Q: The target is a VOC domain-containing protein from Alicyclobacillaceae: MNFRVSDYMEDSFAFMRCFPNPYHHSFALGKSTRDNLNHINFMVTDINDIGIARNRMIDHNIPIVFGPGRHAPSDSIFLYFLDPDGLTNEYSFGMEEFPEQDARKPRMLEKSLDILDTWGGRTDPRFGTTGKIETVS

The starting minibinder is: MRIRAANGPLNLGDDPEAARRAVRRVRRLMRRVAREQGLEYRLTLFRDEDGEFVLIVQMRPPQ

A model of the two together, with the target as the first chain:
């Protein structure tokens, strides 16, 4: 395992990157893996794809559960949606990248609504679920 | 749409059968996206200290 901490949040989250992947985080790890945001993040190369995807999702009744918006910690522009199985997926653009050497030191970030989305958006209650991969009544 | 990478941890709970079903579904998604985008993917499954199945999803350009 070759994990490095990009930033901490409050008393319980670490944003972790996995060398040689330079992006700010591959996942955020809380005190328990149950506290993780369960989703898959697909990093797009063109910001226009976020906007186009948002409109396509609306046209096809795909649930958007957070965004579009911008995360303060990683500076990425994001869009969260549910796939057919109810798993939260993310399209994102512009996540901060770290060099292998001389990366900046981790910050201690405060948990707030503004830090999650500097554009002031709010999550749908289904945000971060793994969906109905298992049968749960 | 062009994807350069994908990542994500998933907590799949503590039931082995449910975890296996989840892994199959995630693998199907990853395989489809990786093929469409010309990327490689890796799934790593382990059990954490609390007995939860955790699936690490990685997708990136071929080496």
């Amino acid at each position: 395992m070759n994990f490095r901490v990009s930033d901490y949040m409050e008393d319980s989250f670490a944003f972790m990157r996995c060398f040689p992947n330079p992006y700010h985080h591959s996942f955020a790890l809380g005190k328990s893996t149950r506290d993780n945001l369960n989703h898959i993040n697909f990093m797009v190369t063109d910001i226009n794809d976020i906007g186009i995807a948002r409109n396509r999702m609306i046209d096809h009744n795909i649930p958007i559960v957070f965004g579009p918006g911008r995360h303060a910690p990683s500076d990425s522009i994001f869009l969260y949606f549910l796939d057919p199985d109810g798993l939260t997926n993310e399209y994102s653009f512009g996540m901060e990248e770290f060099p292998e050497q001389d990366a900046r030191k981790p910050r201690m970030l405060e948990k707030s609504l503004d830090i999650l989305d500097t554009w002031g958006g709010r999550t749908d209650p289904r945000f971060g679920t793994t969906g109905k991969i298992e049968t749960v009544s | 749409m062009r994807i350069r990478a994908a990542n994500g941890p998933l907590n799949l709970g503590d039931d082995p059968e449910a975890a296996r079903r989840a892994v199959r579904r995630v693998r199907r998604l990853m395989r489809r996206v990786a093929r469409e985008q010309g990327l490689e993917y890796r799934l790593t499954l382990f059990r954490d200290e609390d007995g939860e199945f955790v699936l690490i999803v990685q997708m990136r350009p071929p080496q």

A: Every structure and binding effect described here is a computational prediction, not a measurement.

Q: The binder's Arg25 packs against the target's Asp85 and forms a salt bridge with it. What does Arg25Lys do to complex formation?

A: It is predicted to leave it about the same. Lysine keeps the positive charge and the salt bridge, which may explain why losing the packing matters little. The starting design stays.

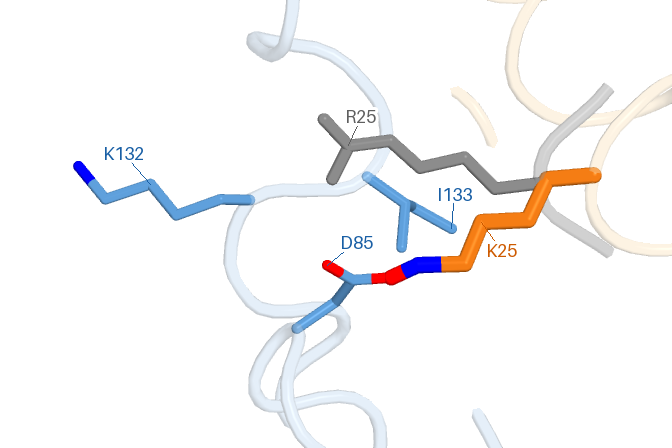
Arg25Lys near Asp85, with the old side chain gray, the new one orange and target residues blue. These views use one predicted model apiece and draw its polar contacts as dashes; the discussion ignores those that don't recur across predictions.

Q: Leu10, in the binder's first strand, packs against the target's Asn38, His39 and Ile40. Is Leu10His better, worse or equivalent?

A: A far worse binder, by prediction, with no reliable placement on the target. Histidine's rigid ring may fit poorly where leucine sat. Leu10 stays.

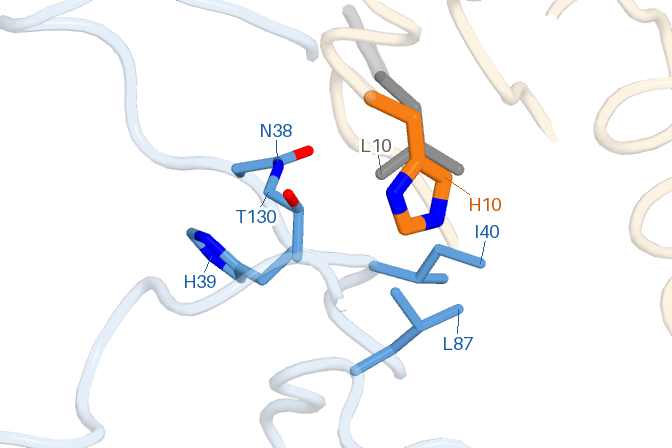
Leu10His beside the target's Asn38, His39 and Ile40.

Q: Ala6, in the same strand, rests on the target's Phe42. Does Ala6Leu make a better or a worse binder?

A: A much worse one is predicted, and the binding geometry becomes uncertain. There may be room for only a small side chain against that ring, so alanine stays.

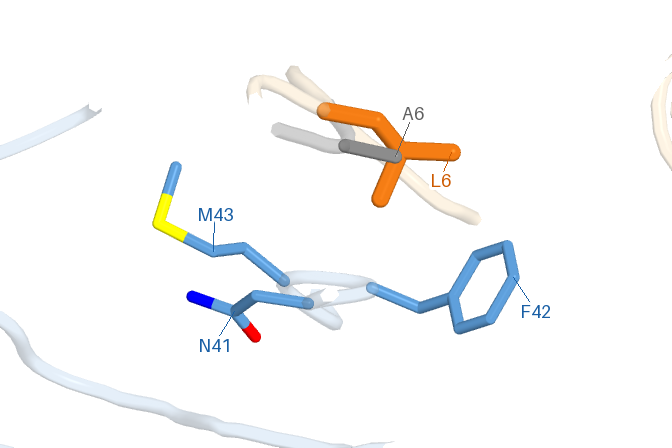
Ala6Leu with the target's Asn41, Phe42 and Met43.

Q: The binder's Asn7 touches the target's Ser26 and pairs backbones with its Asn41, while Met30, in the helix, packs on the target's Ile40 and Phe42. Is binding stronger or weaker with Asn7Glu + Met30Val?

A: Neither; it is computed to be about equal. Glu7 keeps its contacts, hydrogen-bonds to the target's Asn21 and Ser26, and reaches its Met43. Val30 falls out of steady contact, and the binder's Arg25 loses its salt bridge. Gains and losses may cancel, and neither swap is kept.

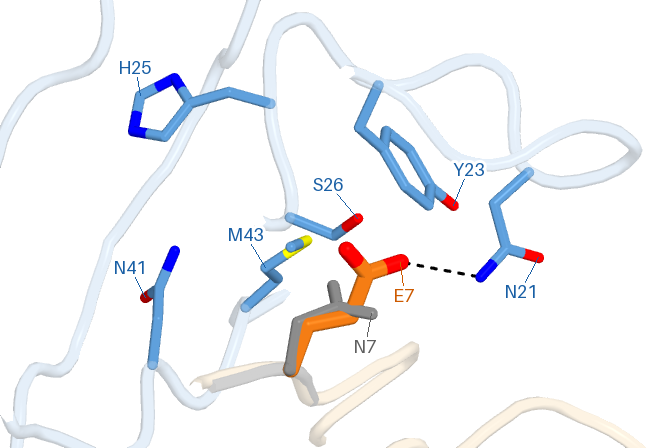
Asn7Glu among the target's Asn21, Ser26, Asn41 and Met43.

Q: The binder's loop residue Arg2 hydrogen-bonds through its backbone to the target's Thr45. Ala5 pairs backbones with the target's Met43 and packs against it. Does Arg2Trp + Ala5Phe improve recognition?

A: No, predicted recognition worsens sharply. With no dependable model of the complex, the contacts cannot show which swap is responsible. Both are dropped.

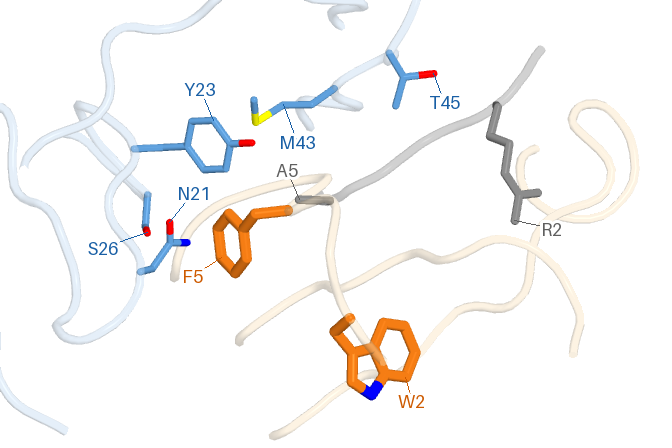
Arg2Trp + Ala5Phe near the target's Tyr23, Met43 and Thr45.

Q: Again starting from Ala5, which lies against the target's Met43, how does Ala5Tyr affect complex formation?

A: Complex formation is predicted to be favoured. Tyrosine keeps the Met43 contacts, spreads across the target's loop of Pro20, Asn21, Pro22 and Tyr23, and hydrogen-bonds to the Pro20 backbone. The ring probably covers surface that alanine cannot reach, with the hydroxyl anchoring it. This becomes the best design so far.

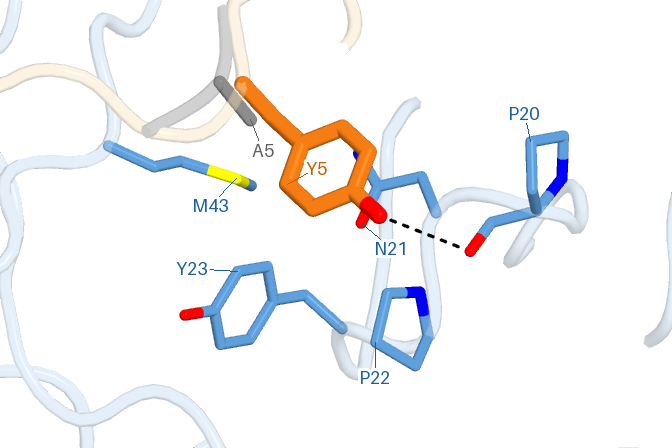
Ala5Tyr beside the target's Pro20 to Tyr23 and Met43.

Q: Tyr5 now lies on that loop, and the backbone of the binder's Asn11 hydrogen-bonds to the target's Asn38. How does Tyr5Arg + Asn11Ser compare?

A: It is modelled as a far worse binder, with no trustworthy bound arrangement. A flexible, charged arginine may be a poor substitute for the ring, though Ser11 could share the blame. Neither is kept.

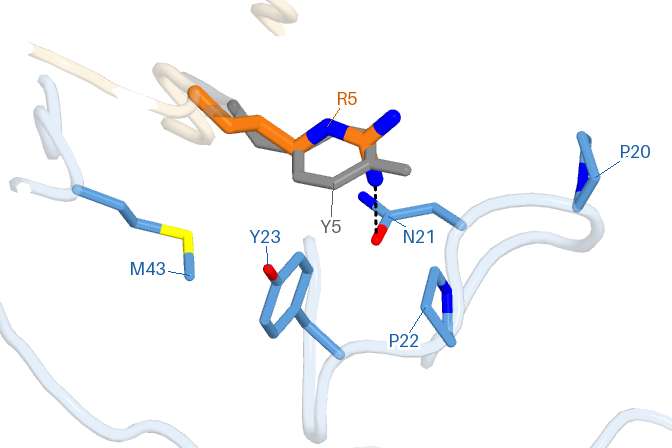
Tyr5Arg with the target's Pro20 to Tyr23 and Met43.

Q: The binder's Ile3 packs on the target's Phe42, and Tyr5 covers the target's loop from Pro20 to Tyr23. Does Ile3Leu + Tyr5Gln make the binder better or worse?

A: Much worse, the prediction says. Leu3 keeps Phe42 and adds the target's Val44. Gln5 holds Tyr23 and Met43 but gives up Pro20, Asn21 and Pro22, along with the hydrogen bond to Pro20. That loss is the likelier cause, although the swaps are not separated. Ile3 and Tyr5 stay.

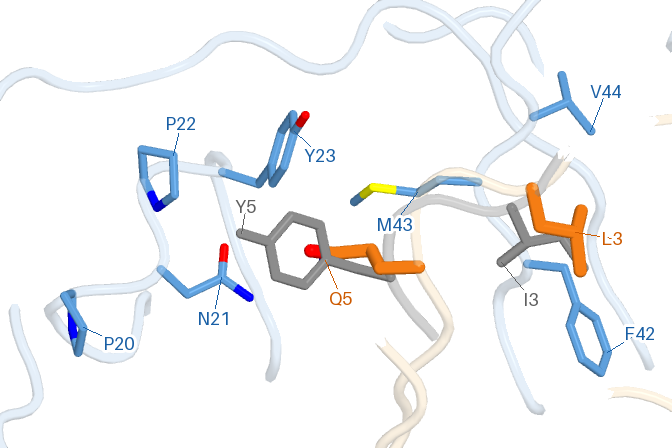
Ile3Leu + Tyr5Gln near the target's Pro20 to Tyr23, Phe42 and Val44.

Q: The binder's Asn7 meets the target's Ser26 and Asn41, and its helix residue Leu29 only grazes the target's Ile40. Stronger or weaker with Asn7Lys + Leu29Asp?

A: Far weaker, as computed. Lys7 keeps the backbone pairing, hydrogen-bonds to the target's His25 backbone and adds packing on its Asn41 and Met43, while Asp29 has no lasting contact. These contacts do not explain the drop. Aspartate might destabilize the helix or sit badly near hydrophobic surface. Both swaps are discarded.

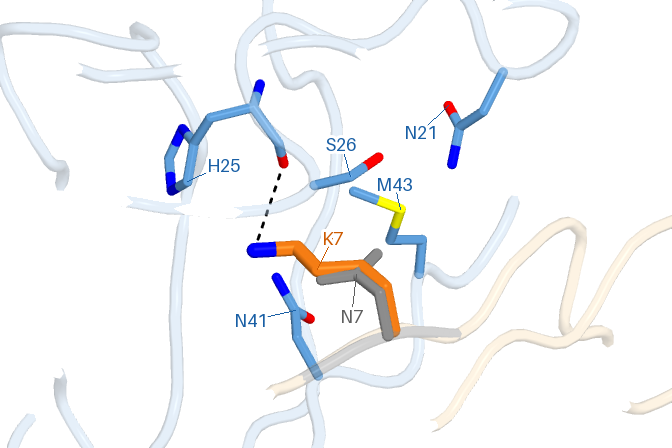
Asn7Lys among the target's His25, Ser26, Asn41 and Met43.

Q: The binder's Asn11 makes its backbone hydrogen bond to the target's Asn38, and Arg60, in the third strand, touches the target's Pro20. Is recognition improved by Asn11Pro + Arg60Trp?

A: No, it is expected to worsen. Trp60 still touches Pro20, and Pro11 packs on Asn38, but the hydrogen bond is gone, as is the binder's Val54 contact with the target's Thr33. Proline has no backbone NH to donate, which may account for the decline. Neither swap is adopted.

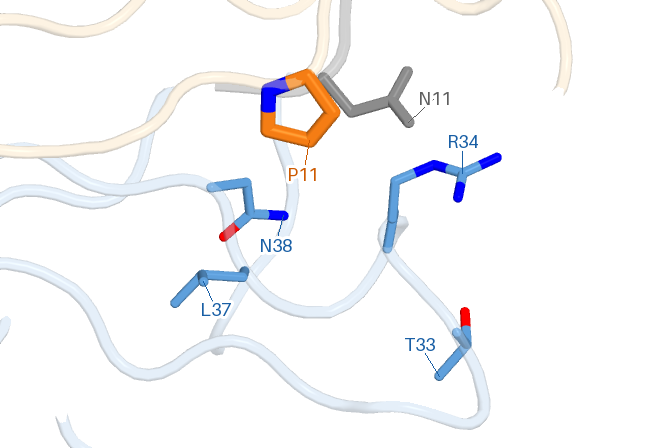
Asn11Pro near the target's Thr33, Leu37 and Asn38.

Q: The binder's Arg4 hydrogen-bonds to the target's Tyr23, packs on its Tyr23 and Thr45, pairs backbones with its Met43 and forms a salt bridge with its Glu97. What does Arg4Val do to complex formation?

A: It is predicted to be disfavoured. Valine keeps the backbone pairing and packs on Met43 and Thr45, but loses Tyr23 and Glu97. The position seems to reward arginine's reach and charge, so Arg4 stays.

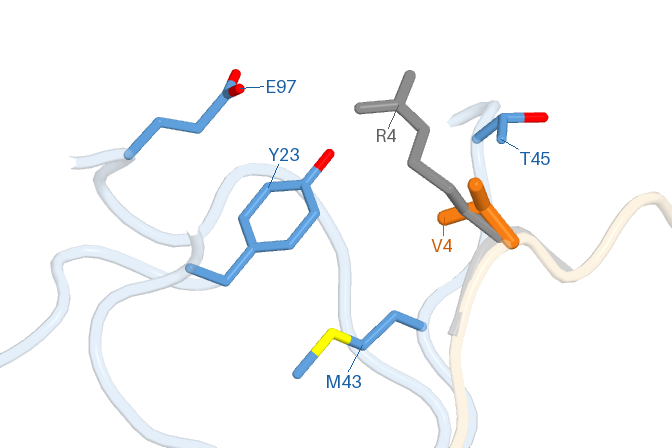
Arg4Val with the target's Tyr23, Met43, Thr45 and Glu97.

Q: Pro9, in the binder's first strand, packs on the target's Phe27, and Ala22, in the helix, on the target's Ile133. Is Pro9Val + Ala22Met better, worse or equivalent?

A: Better, according to the prediction. Val9 still packs on Phe27 and Met22 has no consistent target contact, so the contacts offer no explanation. Valine may suit a strand better than proline, but neither swap can be credited alone. Both join Tyr5 in the best design so far.

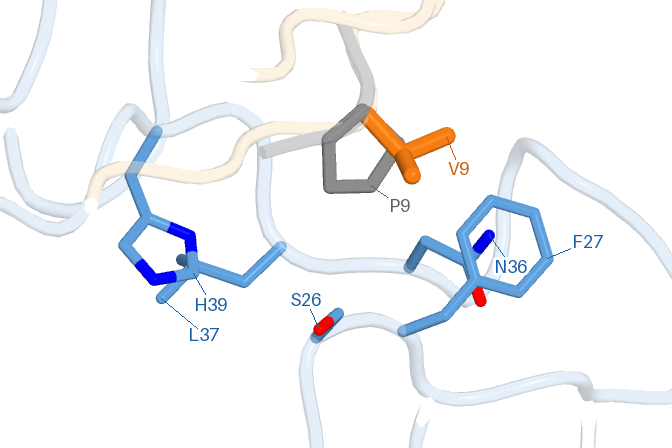
Pro9Val near the target's Ser26, Phe27 and Leu37.

Q: The binder's Gly8 just brushes the target's His39 and Ile40, and its Arg21 has no regular partner on the target. Does Gly8Tyr + Arg21Ala give a better or a worse binder?

A: A far worse one is predicted. Tyr8 packs on His39 and Ile40, Ala21 stays out of contact, and the binder's Ile56 loses the target's Phe27. The ring may crowd a place suited to glycine, although Ala21 cannot be excluded as a cause. Both are dropped.

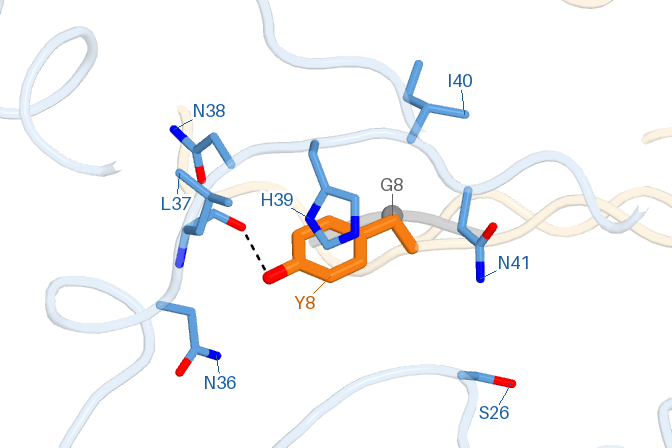
Gly8Tyr beside the target's His39, Ile40 and Asn41.

Q: The binder's Arg2 holds the target's Thr45 through its backbone, and Arg25 has its salt bridge to the target's Asp85. Stronger or weaker with Arg2Gln + Arg25Gly?

A: Neither; modelled binding is about equal. Gln2 makes the same backbone bonds, which need no arginine side chain. Gly25 hardly reaches Asp85, suggesting that the salt bridge contributes little. The best design so far is unchanged.

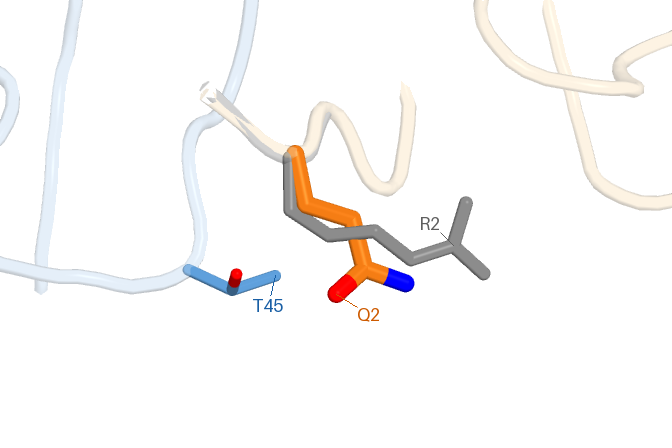
Arg2Gln next to the target's Thr45.

Q: Ile3 sits just before the binder's first strand, against the target's Phe42. Does Ile3Pro improve recognition?

A: No, computed recognition falls steeply. Pro3 still packs on Phe42, but the binder's Arg2 loses its bonds to the target's Thr45, and Arg4 its hydrogen bond to the target's Tyr23. Proline probably bends the backbone and displaces both neighbours. Ile3 stays.

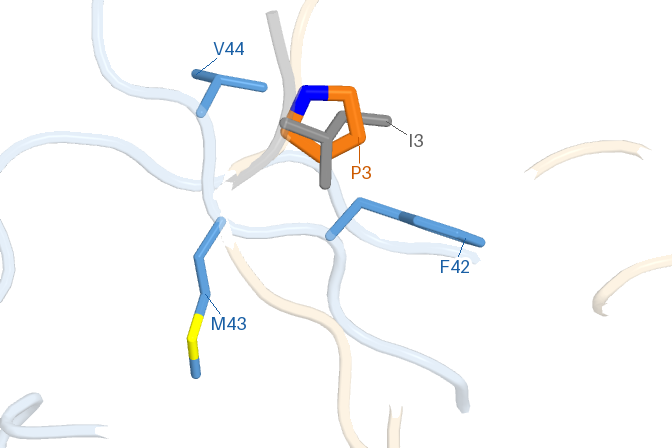
Ile3Pro with the target's Phe42, Met43 and Val44.

Q: The binder's Asn7 packs on the target's Ser26 and pairs with its Asn41 backbone. How does Asn7Val affect complex formation?

A: It is predicted to be essentially unaffected. Valine preserves both interactions, so the backbone pairing may matter more here than a polar side chain. Asn7 is retained.

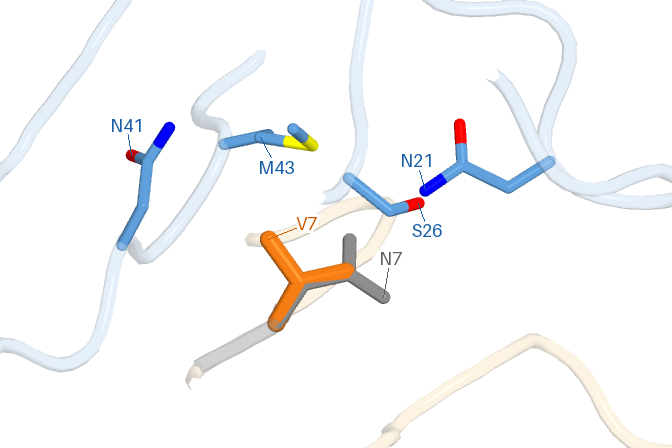
Asn7Val near the target's Ser26 and Asn41.

Q: Glu52, in the binder's third strand, packs against the target's Arg34 and forms a salt bridge with it. Is Glu52Met better, worse or equivalent?

A: Equivalent, by prediction, even though methionine makes no steady contact with the target. Water may compete for these charges, leaving the bridge worth little. Glu52 stays.

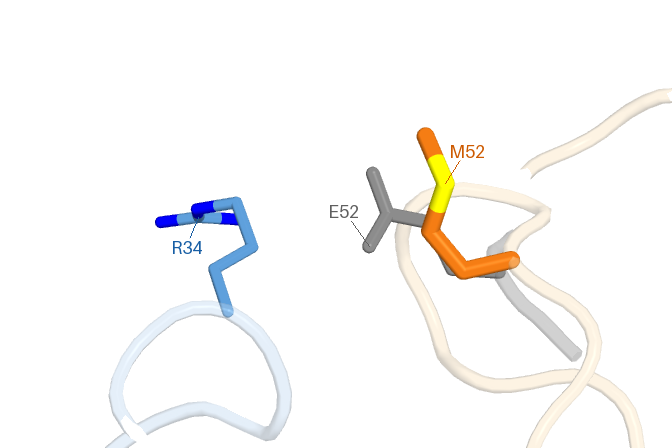
Glu52Met beside the target's Arg34.

Q: Back at the binder's Arg25 and its salt bridge to the target's Asp85, does Arg25His make the binder better or worse?

A: Neither; it is expected to stay comparable. Histidine packs on Asp85 and hydrogen-bonds to it and to the target's Asp83. Together with the lysine and glycine designs, this suggests a tolerant position. The swap is not carried forward.

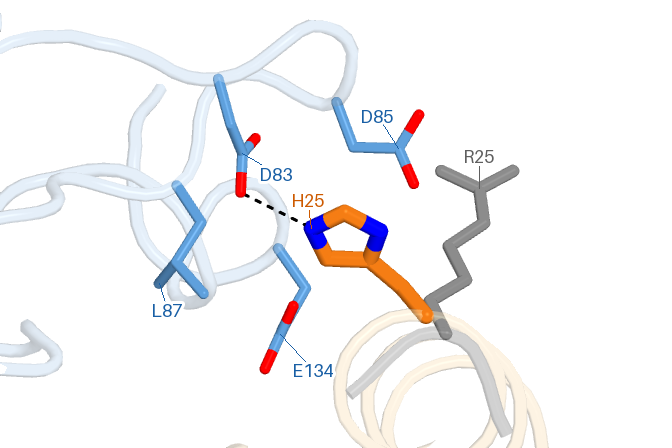
Arg25His near the target's Asp83 and Asp85.

Q: The binder's Leu10 packs on the target's Asn38, His39 and Leu87, and its Ala18 skims the target's Glu134. Stronger or weaker with Leu10Asn + Ala18Met?

A: About equal in predicted strength, so neither is kept. Asn10 touches leucine's partners only lightly, while Met18 packs on the target's Ile133 and Glu134, possibly compensating. Asparagine is closer to leucine in shape than histidine is, so the earlier loss may reflect fit more than polarity.

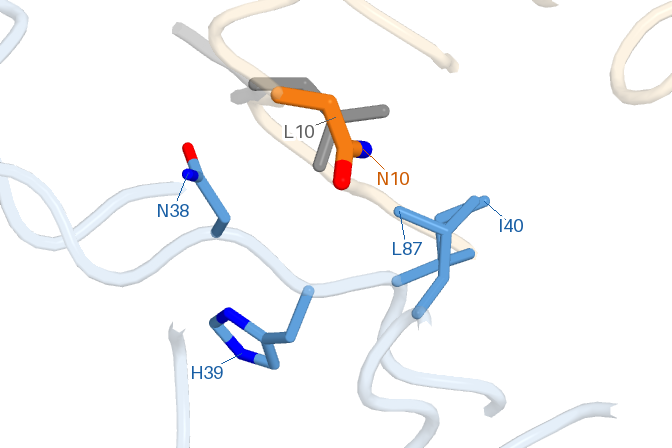
Leu10Asn among the target's Asn38, His39, Ile40 and Leu87.

Q: Which design is best overall?

A: The one carrying Ala5Tyr + Pro9Val + Ala22Met, which is predicted to bind far better than the start, with a confidently modelled interface: MRIRYANGVLNLGDDPEAARRMVRRVRRLMRRVAREQGLEYRLTLFRDEDGEFVLIVQMRPPQ

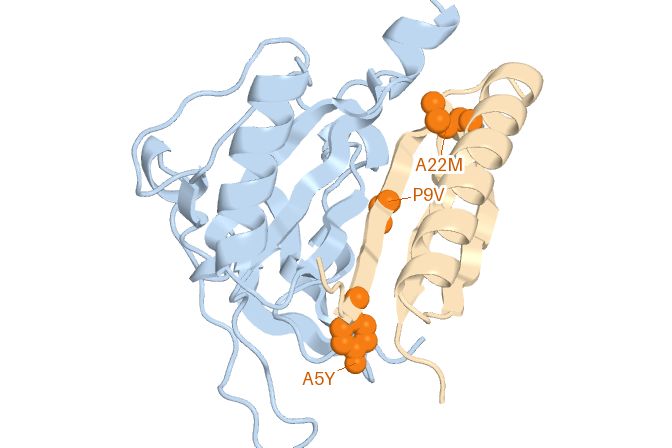
The final complex, with the target pale blue, the binder pale orange and side chains that differ from the start as orange spheres.

Q: What does this target want from a binder?

A: The predictions favor a binder strand laid along the target's Asn41 and Met43, with further backbone bonds from binder positions 2 and 11 to the target's Thr45 and Asn38. The clearest side-chain preferences are tyrosine at 5, covering the target's Pro20 to Tyr23, and arginine at 4, reaching its Tyr23 and Glu97.

They also favor a small residue at 6 and probably at 8, with leucine a good fit at 10. In the best design, the binder's hydrophobic Ile3, Met30 and Val33 meet the target's Phe42, and Val9 and Ile56 meet its Phe27. Val9 and Met22 are supported only as a pair. Binder positions 25 and 52 appear not to need their salt bridges, and position 7 accepts valine.

The predictions argue against proline at 3, leucine at 6, histidine at 10 and valine at 4. From combined swaps only, they also caution against replacing Tyr5, proline at 11, a bulky ring at 8 and aspartate at 29.